# Antibody substitutions against a Bacteroidota short chain dehydrogenase

Target sequence: MKSALITGANNSIGFEVARALLKRGYFVFLGSRNLENGLKAVEKLKSDGLTKVEAVQLDVTDEFSIKAAHEH

Starting Fv, with heavy (HC) and light (LC) chains each numbered sequentially: VH: QVQLQQSGAELVRPGTSVKMSCKAAGYTYTQLYLGWIKQRPGHGLEWIGDIDPKYRSVNYNEKFKVKATLTADTSSVTAYMQLSSLTSEDSAIYYCTRTHVRMFDYWGQGTLVTVSA VL: DIVMTQSPSSLAMSVGQKVTLSCKSSQSLQAVGSNINLLAWYQQKPGQSPKMLVYFASARASGVPDRFIGSGSGTDFTLTISSVQAEDLADYFCQQFYGSSLTFGAGTKLELK

A model of the two together, with the target as the first chain:
Amino acid sequence: MKSALITGANNSIGFEVARALLKRGYFVFLGSRNLENGLKAVEKLKSDGLTKVEAVQLDVTDEFSIKAAHEH
Amino acid sequence: QVQLQQSGAELVRPGTSVKMSCKAAGYTYTQLYLGWIKQRPGHGLEWIGDIDPKYRSVNYNEKFKVKATLTADTSSVTAYMQLSSLTSEDSAIYYCTRTHVRMFDYWGQGTLVTVSA
Amino acid sequence: DIVMTQSPSSLAMSVGQKVTLSCKSSQSLQAVGSNINLLAWYQQKPGQSPKMLVYFASARASGVPDRFIGSGSGTDFTLTISSVQAEDLADYFCQQFYGSSLTFGAGTKLELK
Repeated sequence: MKSALITGANNSIGFEVARALLKRGYFVFLGSRNLENGLKAVEKLKSDGLTKVEAVQLDVTDEFSIKAAHEH
Repeated sequence: QVQLQQSGAELVRPGTSVKMSCKAAGYTYTQLYLGWIKQRPGHGLEWIGDIDPKYRSVNYNEKFKVKATLTADTSSVTAYMQLSSLTSEDSAIYYCTRTHVRMFDYWGQGTLVTVSA
Repeated sequence: DIVMTQSPSSLAMSVGQKVTLSCKSSQSLQAVGSNINLLAWYQQKPGQSPKMLVYFASARASGVPDRFIGSGSGTDFTLTISSVQAEDLADYFCQQFYGSSLTFGAGTKLELK
């Protein structure tokens, strides 16, 4: 199992990338500046049966690439 | 702050089972996995597994999948670990942890298990 | 499983000296899609439960003194104690959280000369 870290998971693009990675067997860390929004996204994914996911609070200055799904 | 209270020490015979508990206090609306770590002198730290008491989803270390059974009581925020078919190799301190982002940011005081003939 | 190798196994130091502890993983711990490395460091003082010092390889946990400095990426990581204090006598463990099983190094025992 590989682990991915995805930013912007509290928006529709990041959320759907996380969902796609979860369905492919990744453990996904959902990075967001507002932890509460990340936790809501995780709760939605877990309620859909996608459980290998956790929210993490990131610094405002953090910038991450979400190219993992395309480079697999 | 999260506080983890573990059940008391156990003195048990080979071939039996033991069940220990870990109660989380100070819990808030955050991600909560309760995990278990084995420590023996000379063997370092070994992750056994963790459980999310809300969704009852469990992650096991493959090495412990037969030895350990993780359960939880969601209402009391209590995790349980049962160890089966005990041998002297199971004599250790077992820590309960809060597993956050797959790291261990809070630790209980440990439960000493001694398997003696 | 991802194998974590720590060195040295033990080290004796005087107060005020700089200490560097090594942790190497059998594969990269860099999370897919980011530059974040999925490594933590723990301190265990004699008779106590472990305590997290560093997460994401280099971020100090709350309340951890500035003298504890985590660094490294990929497969090679270090924990540096810039000026060792008497209360730093402990075992130090690295832990990866990239793989399905969470694994620890065997630890480094830091002793006072």

All structures and binding effects described here are computed predictions, not measurements.

## Trial 1: LC F56V and LC Y98I

This pair comes out far behind the starting design in the prediction. Originally, F56 in CDR-L2 rests against target V56, while Y98 in CDR-L3 lies along target K2 and S3 and hydrogen-bonds to the S3 backbone. Both rings become β-branched side chains, which may fit poorly, but the variant has no reliable placement to examine.

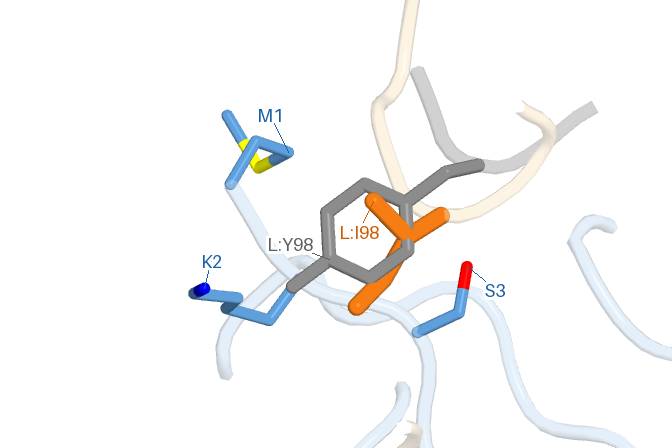
LC Y98I beside target M1, K2 and S3, with the old side chain gray, the new one orange and the target blue. These views use one predicted model apiece and draw its polar contacts as dashes; the text follows the consensus of the predictions, so the two can differ.

## Trial 2: HC Y55D and LC S34F

Predicted binding is greatly reduced. Before substitution, Y55 in CDR-H2 grazes target E43, and S34 in CDR-L1 sits against target L5. Aspartate could repel E43 and phenylalanine could crowd L5, though the complex is too uncertain to confirm either.

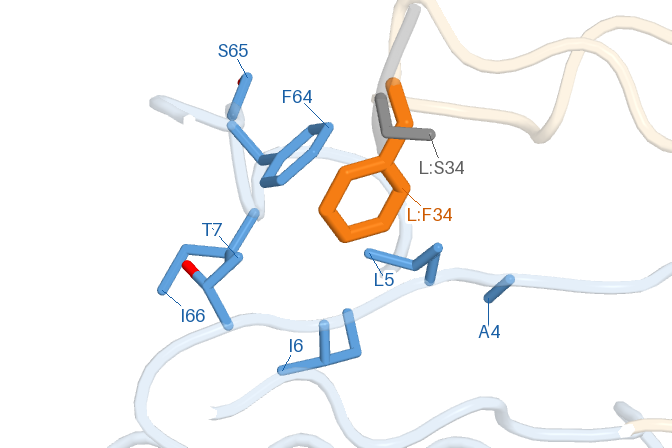
LC S34F, overlaid on the earlier pose, with target A4 to T7 and F64 to I66.

## Trial 3: HC Y55H, HC V58P and LC S34R

By the model, this variant is much less likely to bind, and it finds no dependable orientation. Arginine puts bulk and charge where S34 meets hydrophobic target L5. In CDR-H2, histidine alters the ring near target E43, while V58 has no lasting contact but proline could distort the loop. The starting sequence remains the working design.

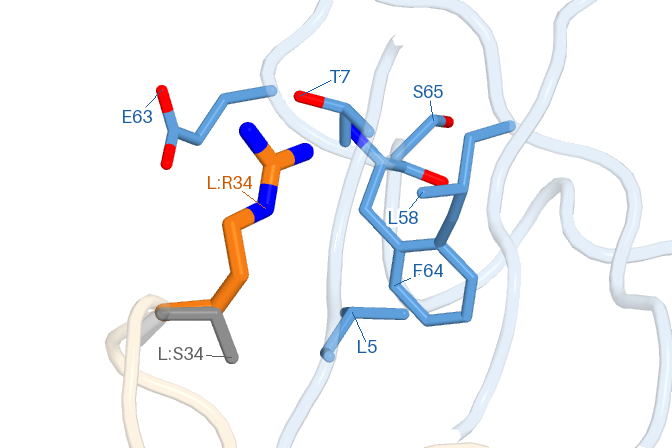
LC S34R near target L5, T7, L58 and E63 to S65.

## Trial 4: LC L38Q and LC G99D

The pair falls far behind in the prediction, with no well-defined complex. In the working design, L38 in CDR-L1 contacts target F29, and G99 in CDR-L3 brushes target M1. Glutamine plausibly suits the aromatic ring less than leucine does, and aspartate may restrict a turn that glycine allows.

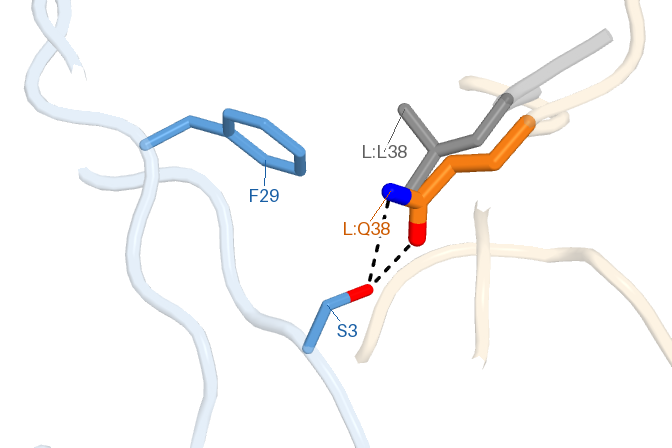
LC L38Q with target S3 and F29.

## Trial 5: LC A59K and LC S100A

Predicted binding is improved. A59 in CDR-L2 has no regular partner, whereas lysine reaches target E63 and forms a salt bridge. Position 100 in CDR-L3 touches target M1 as either serine or alanine, and LC Y55 gains contact with target S65. The charge pair is a plausible contributor, although it is not tested alone. Both substitutions enter the working design.

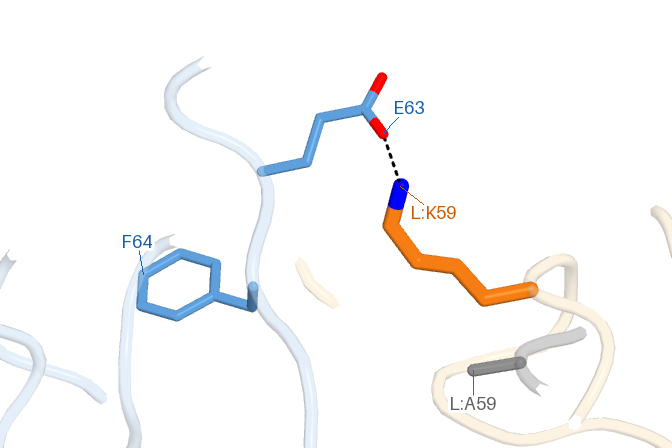
LC A59K with target E63 and F64.

## Trial 6: LC Y55F and LC F97Y

This variant comes out behind in the prediction. Framework Y55 lies against target S65 and I66, contacts that phenylalanine loses. In CDR-L3, F97 presses on target F29, but tyrosine only skims F29 and S3. The binder shifts: LC K59 trades target E63 for D62, LC F56 leaves target F64, and HC H100 leaves target I66. Poorer hydrophobic packing may explain the decline.

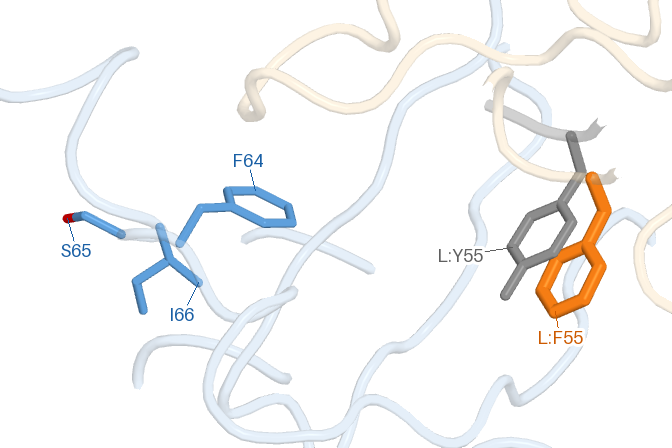
LC Y55F with target F64, S65 and I66.

## Trial 7: HC G26I and HC Y27F

Predicted binding is essentially unchanged. Neither CDR-H1 position holds the target afterward, and only a faint contact between Y27 and target E71 precedes the change. The binder repositions, with LC K59 pairing with target D59 and D62 while LC I36 leaves target F64. Gains and losses may cancel, and the working design stays as it is.

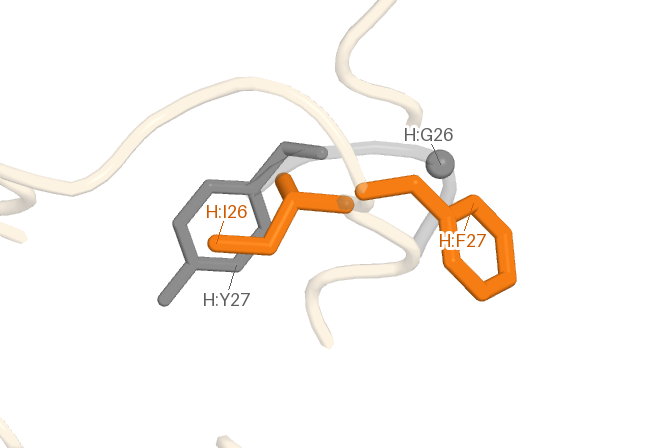
HC G26I and HC Y27F, with the old binder overlaid on the new pose and no target residue near enough to draw.

## Trial 8: HC T30K and LC I36A

The model finds this variant more likely to bind. In CDR-H1, lysine keeps threonine's contact with target L39 and adds a salt bridge to E36 on the same helix, using both its hydrocarbon stem and its charged tip. In CDR-L1, alanine retains target F64 but releases L5. The bridge from LC K59 to target E63 disappears, so the new charge pair may offset several losses. Both substitutions are carried forward.

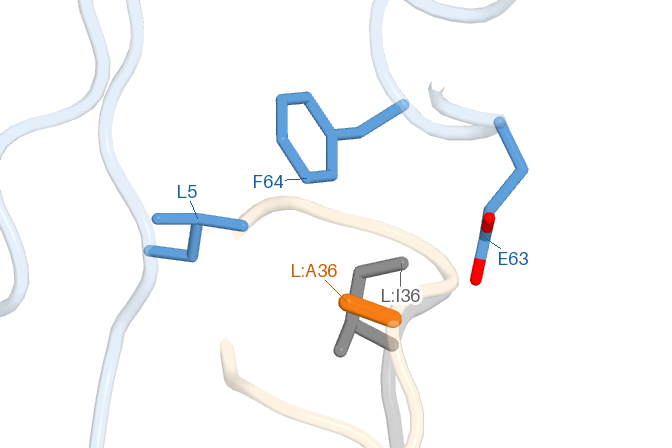
LC I36A with target L5, E63 and F64.

## Trial 9: HC K54N and LC N35I

The pair finishes about level in the prediction and is not kept. Asparagine in CDR-H2 gives up K54's salt bridge to target E43, and isoleucine in CDR-L1 loses N35's glancing contact with target F64. HC Y33 and HC S57 also let go of target T51. The contacts do not explain why these losses cost so little.

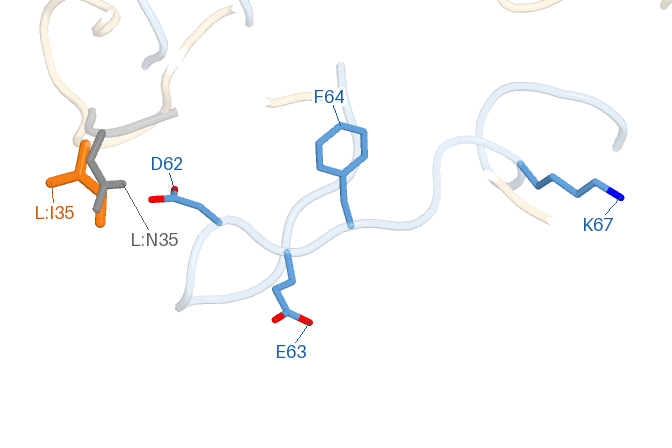
LC N35I with target D62, E63, F64 and K67.

## Trial 10: HC T99I and LC Y98K

Predicted binding is sharply reduced. HC position 99 in CDR-H3 remains marginal to target E54. LC K98 hydrogen-bonds with the target S3 backbone, as does LC F97 now, but tyrosine's packing against target K2 is gone. Placing one lysine near another may be unfavorable, though the contacts alone hardly account for so large a drop.

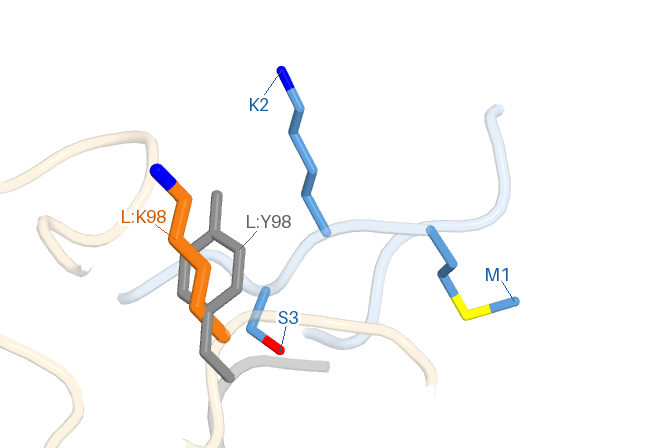
LC Y98K with target M1, K2 and S3.

## Trial 11: HC S57E and LC A31D

By the model, binding becomes far less likely. Glutamate in CDR-H2 keeps serine's contact with target T51, adding a hydrogen bond there and a salt bridge to target K52. In CDR-L1, A31 lightly touches target S3 to L5, whereas aspartate presses against hydrophobic L5. Neighboring LC V32 loses its backbone pairing with target S3 and its contacts with K2 and A4. Disturbing this strand edge may outweigh the new polar bonds.

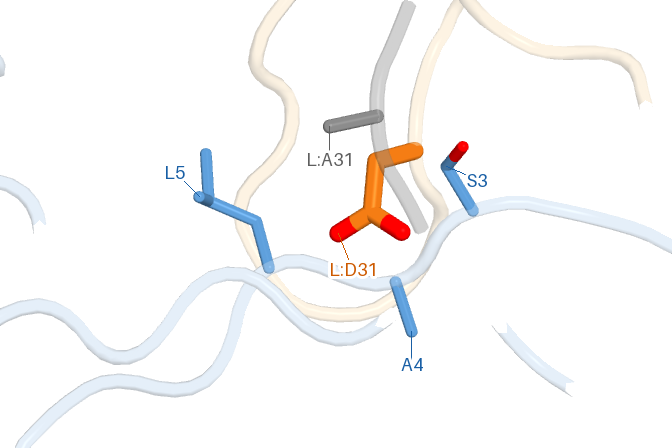
LC A31D with target S3, A4 and L5.

## Trial 12: HC H100K, LC V32I and LC Y98G

These three come out ahead in the prediction and join the working design. I32 in CDR-L1 preserves valine's backbone bonds with target S3 and L5 and its packing against S3, A4 and Y26, while exchanging K2 for M1. G98 pairs its backbone with target K2 and S3, perhaps because losing the side chain lets CDR-L3 approach more closely. LC Q27 and LC F97 gain hydrogen bonds to the backbone of target M1 and S3, respectively, though LC A100 leaves M1. HC K100 in CDR-H3 only grazes target E54. Individual contributions remain unresolved.

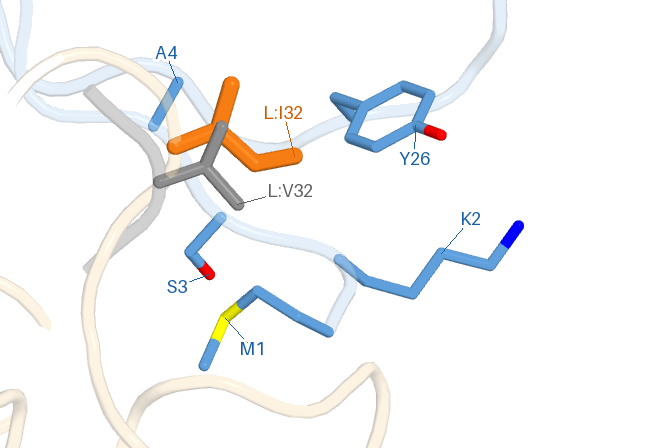
LC V32I with target M1 to A4 and Y26.

## Trial 13: LC L29F and LC I32Y

Predicted binding is reduced. In CDR-L1, F29 loses leucine's light touch on target M1. Y32 keeps the backbone bonds and contact with target A4, but no longer nestles against M1, S3 and Y26, suggesting that a compact aliphatic group fits better. The backbone-directed bonds from LC Q27 and LC F97 vanish, as does the bridge from LC K59 to target D62.

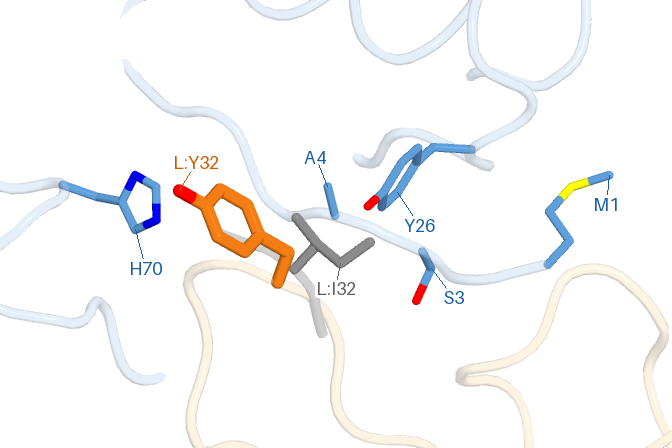
LC I32Y with target M1, S3, A4, Y26 and H70.

## Trial 14: HC Y55V, LC G33R and LC F56Y

The variant lands far behind in the prediction, without a trustworthy binding geometry. Valine removes the CDR-H2 ring that lies against target K46. Arginine adds bulk where G33 in CDR-L1 skirts target L5 and I6, and tyrosine adds a hydroxyl where F56 meets target V56 and F64. Any of these could be disruptive.

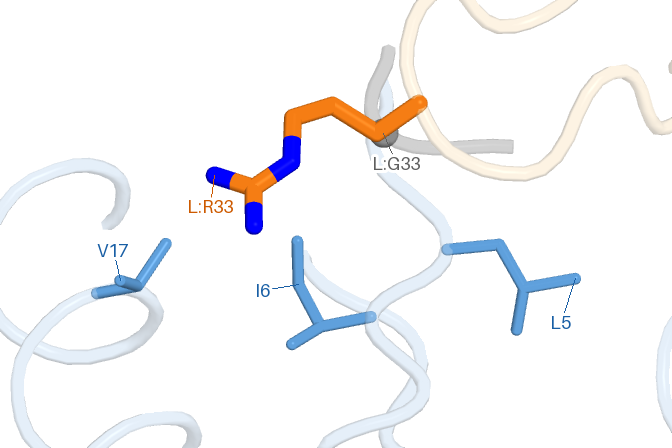
LC G33R, superimposed on the earlier pose, with target L5, I6 and V17.

## Trial 15: HC Q31I and LC F56Y

This pair is much less likely to bind, by the model, and its placement is unresolved. Q31 in CDR-H1 contacts target L39, E54 and A55 and hydrogen-bonds to the A55 backbone, which an isoleucine side chain cannot do. LC F56Y again brings a polar group to a hydrophobic patch, but its effect is never isolated.

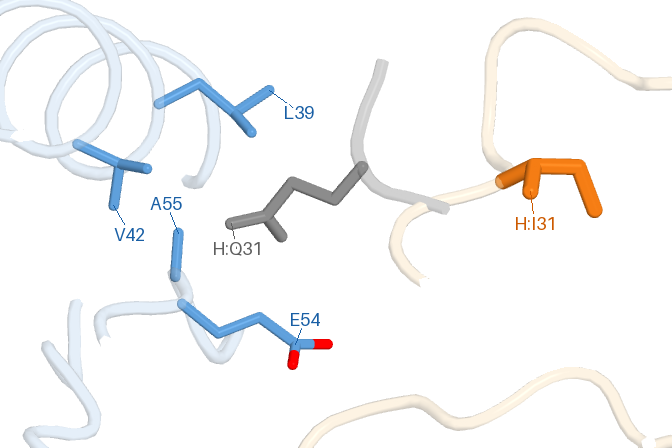
HC Q31I, overlaid on the earlier pose, with target L39, V42, E54 and A55.

## The resulting design

The best design comes from trial 12 and carries HC T30K and H100K with LC V32I, I36A, A59K, Y98G and S100A. Its predicted binding is greatly improved over the start, with moderate confidence in the interface.

Final sequence: VH: QVQLQQSGAELVRPGTSVKMSCKAAGYTYKQLYLGWIKQRPGHGLEWIGDIDPKYRSVNYNEKFKVKATLTADTSSVTAYMQLSSLTSEDSAIYYCTRTKVRMFDYWGQGTLVTVSA VL: DIVMTQSPSSLAMSVGQKVTLSCKSSQSLQAIGSNANLLAWYQQKPGQSPKMLVYFASKRASGVPDRFIGSGSGTDFTLTISSVQAEDLADYFCQQFGGASLTFGAGTKLELK

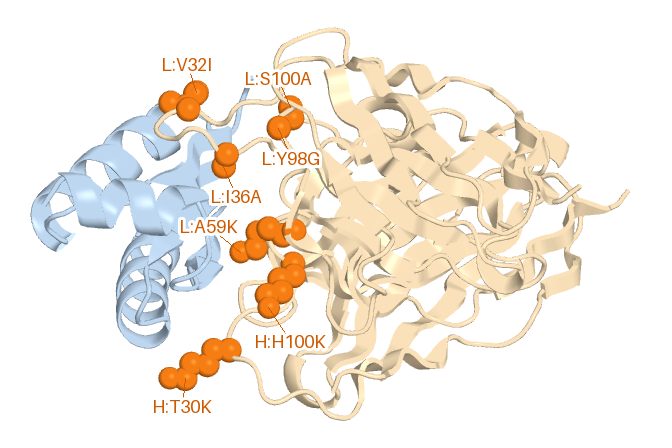
The final complex, with the target pale blue, the binder pale orange and substituted side chains as orange spheres.

## What the predictions favor

At the target's N-terminal strand, the predictions favor backbone pairing with K2, S3 and L5, supported by valine or isoleucine at LC 32, glycine at LC 98 and small residues at LC 31, 33 and 34. The hydrophobic patch at target F29, V56 and F64 suits nonpolar partners: LC L38, F56 and F97 and HC V101, with HC R102 lying against target F27 and F29.

Around this core, HC Q31 supplies a hydrogen bond to target A55, and HC Y33, D52 and Y55 meet target K46 with a hydroxyl, a negative charge and a ring. Lysines at HC 30 and LC 59 complement target E36 and D62.

The predictions argue against bulk or charge beside target L5, polar groups in the hydrophobic patch, and adding salt bridges at the expense of backbone pairing. Because substitutions are always tested together, these preferences are inferences.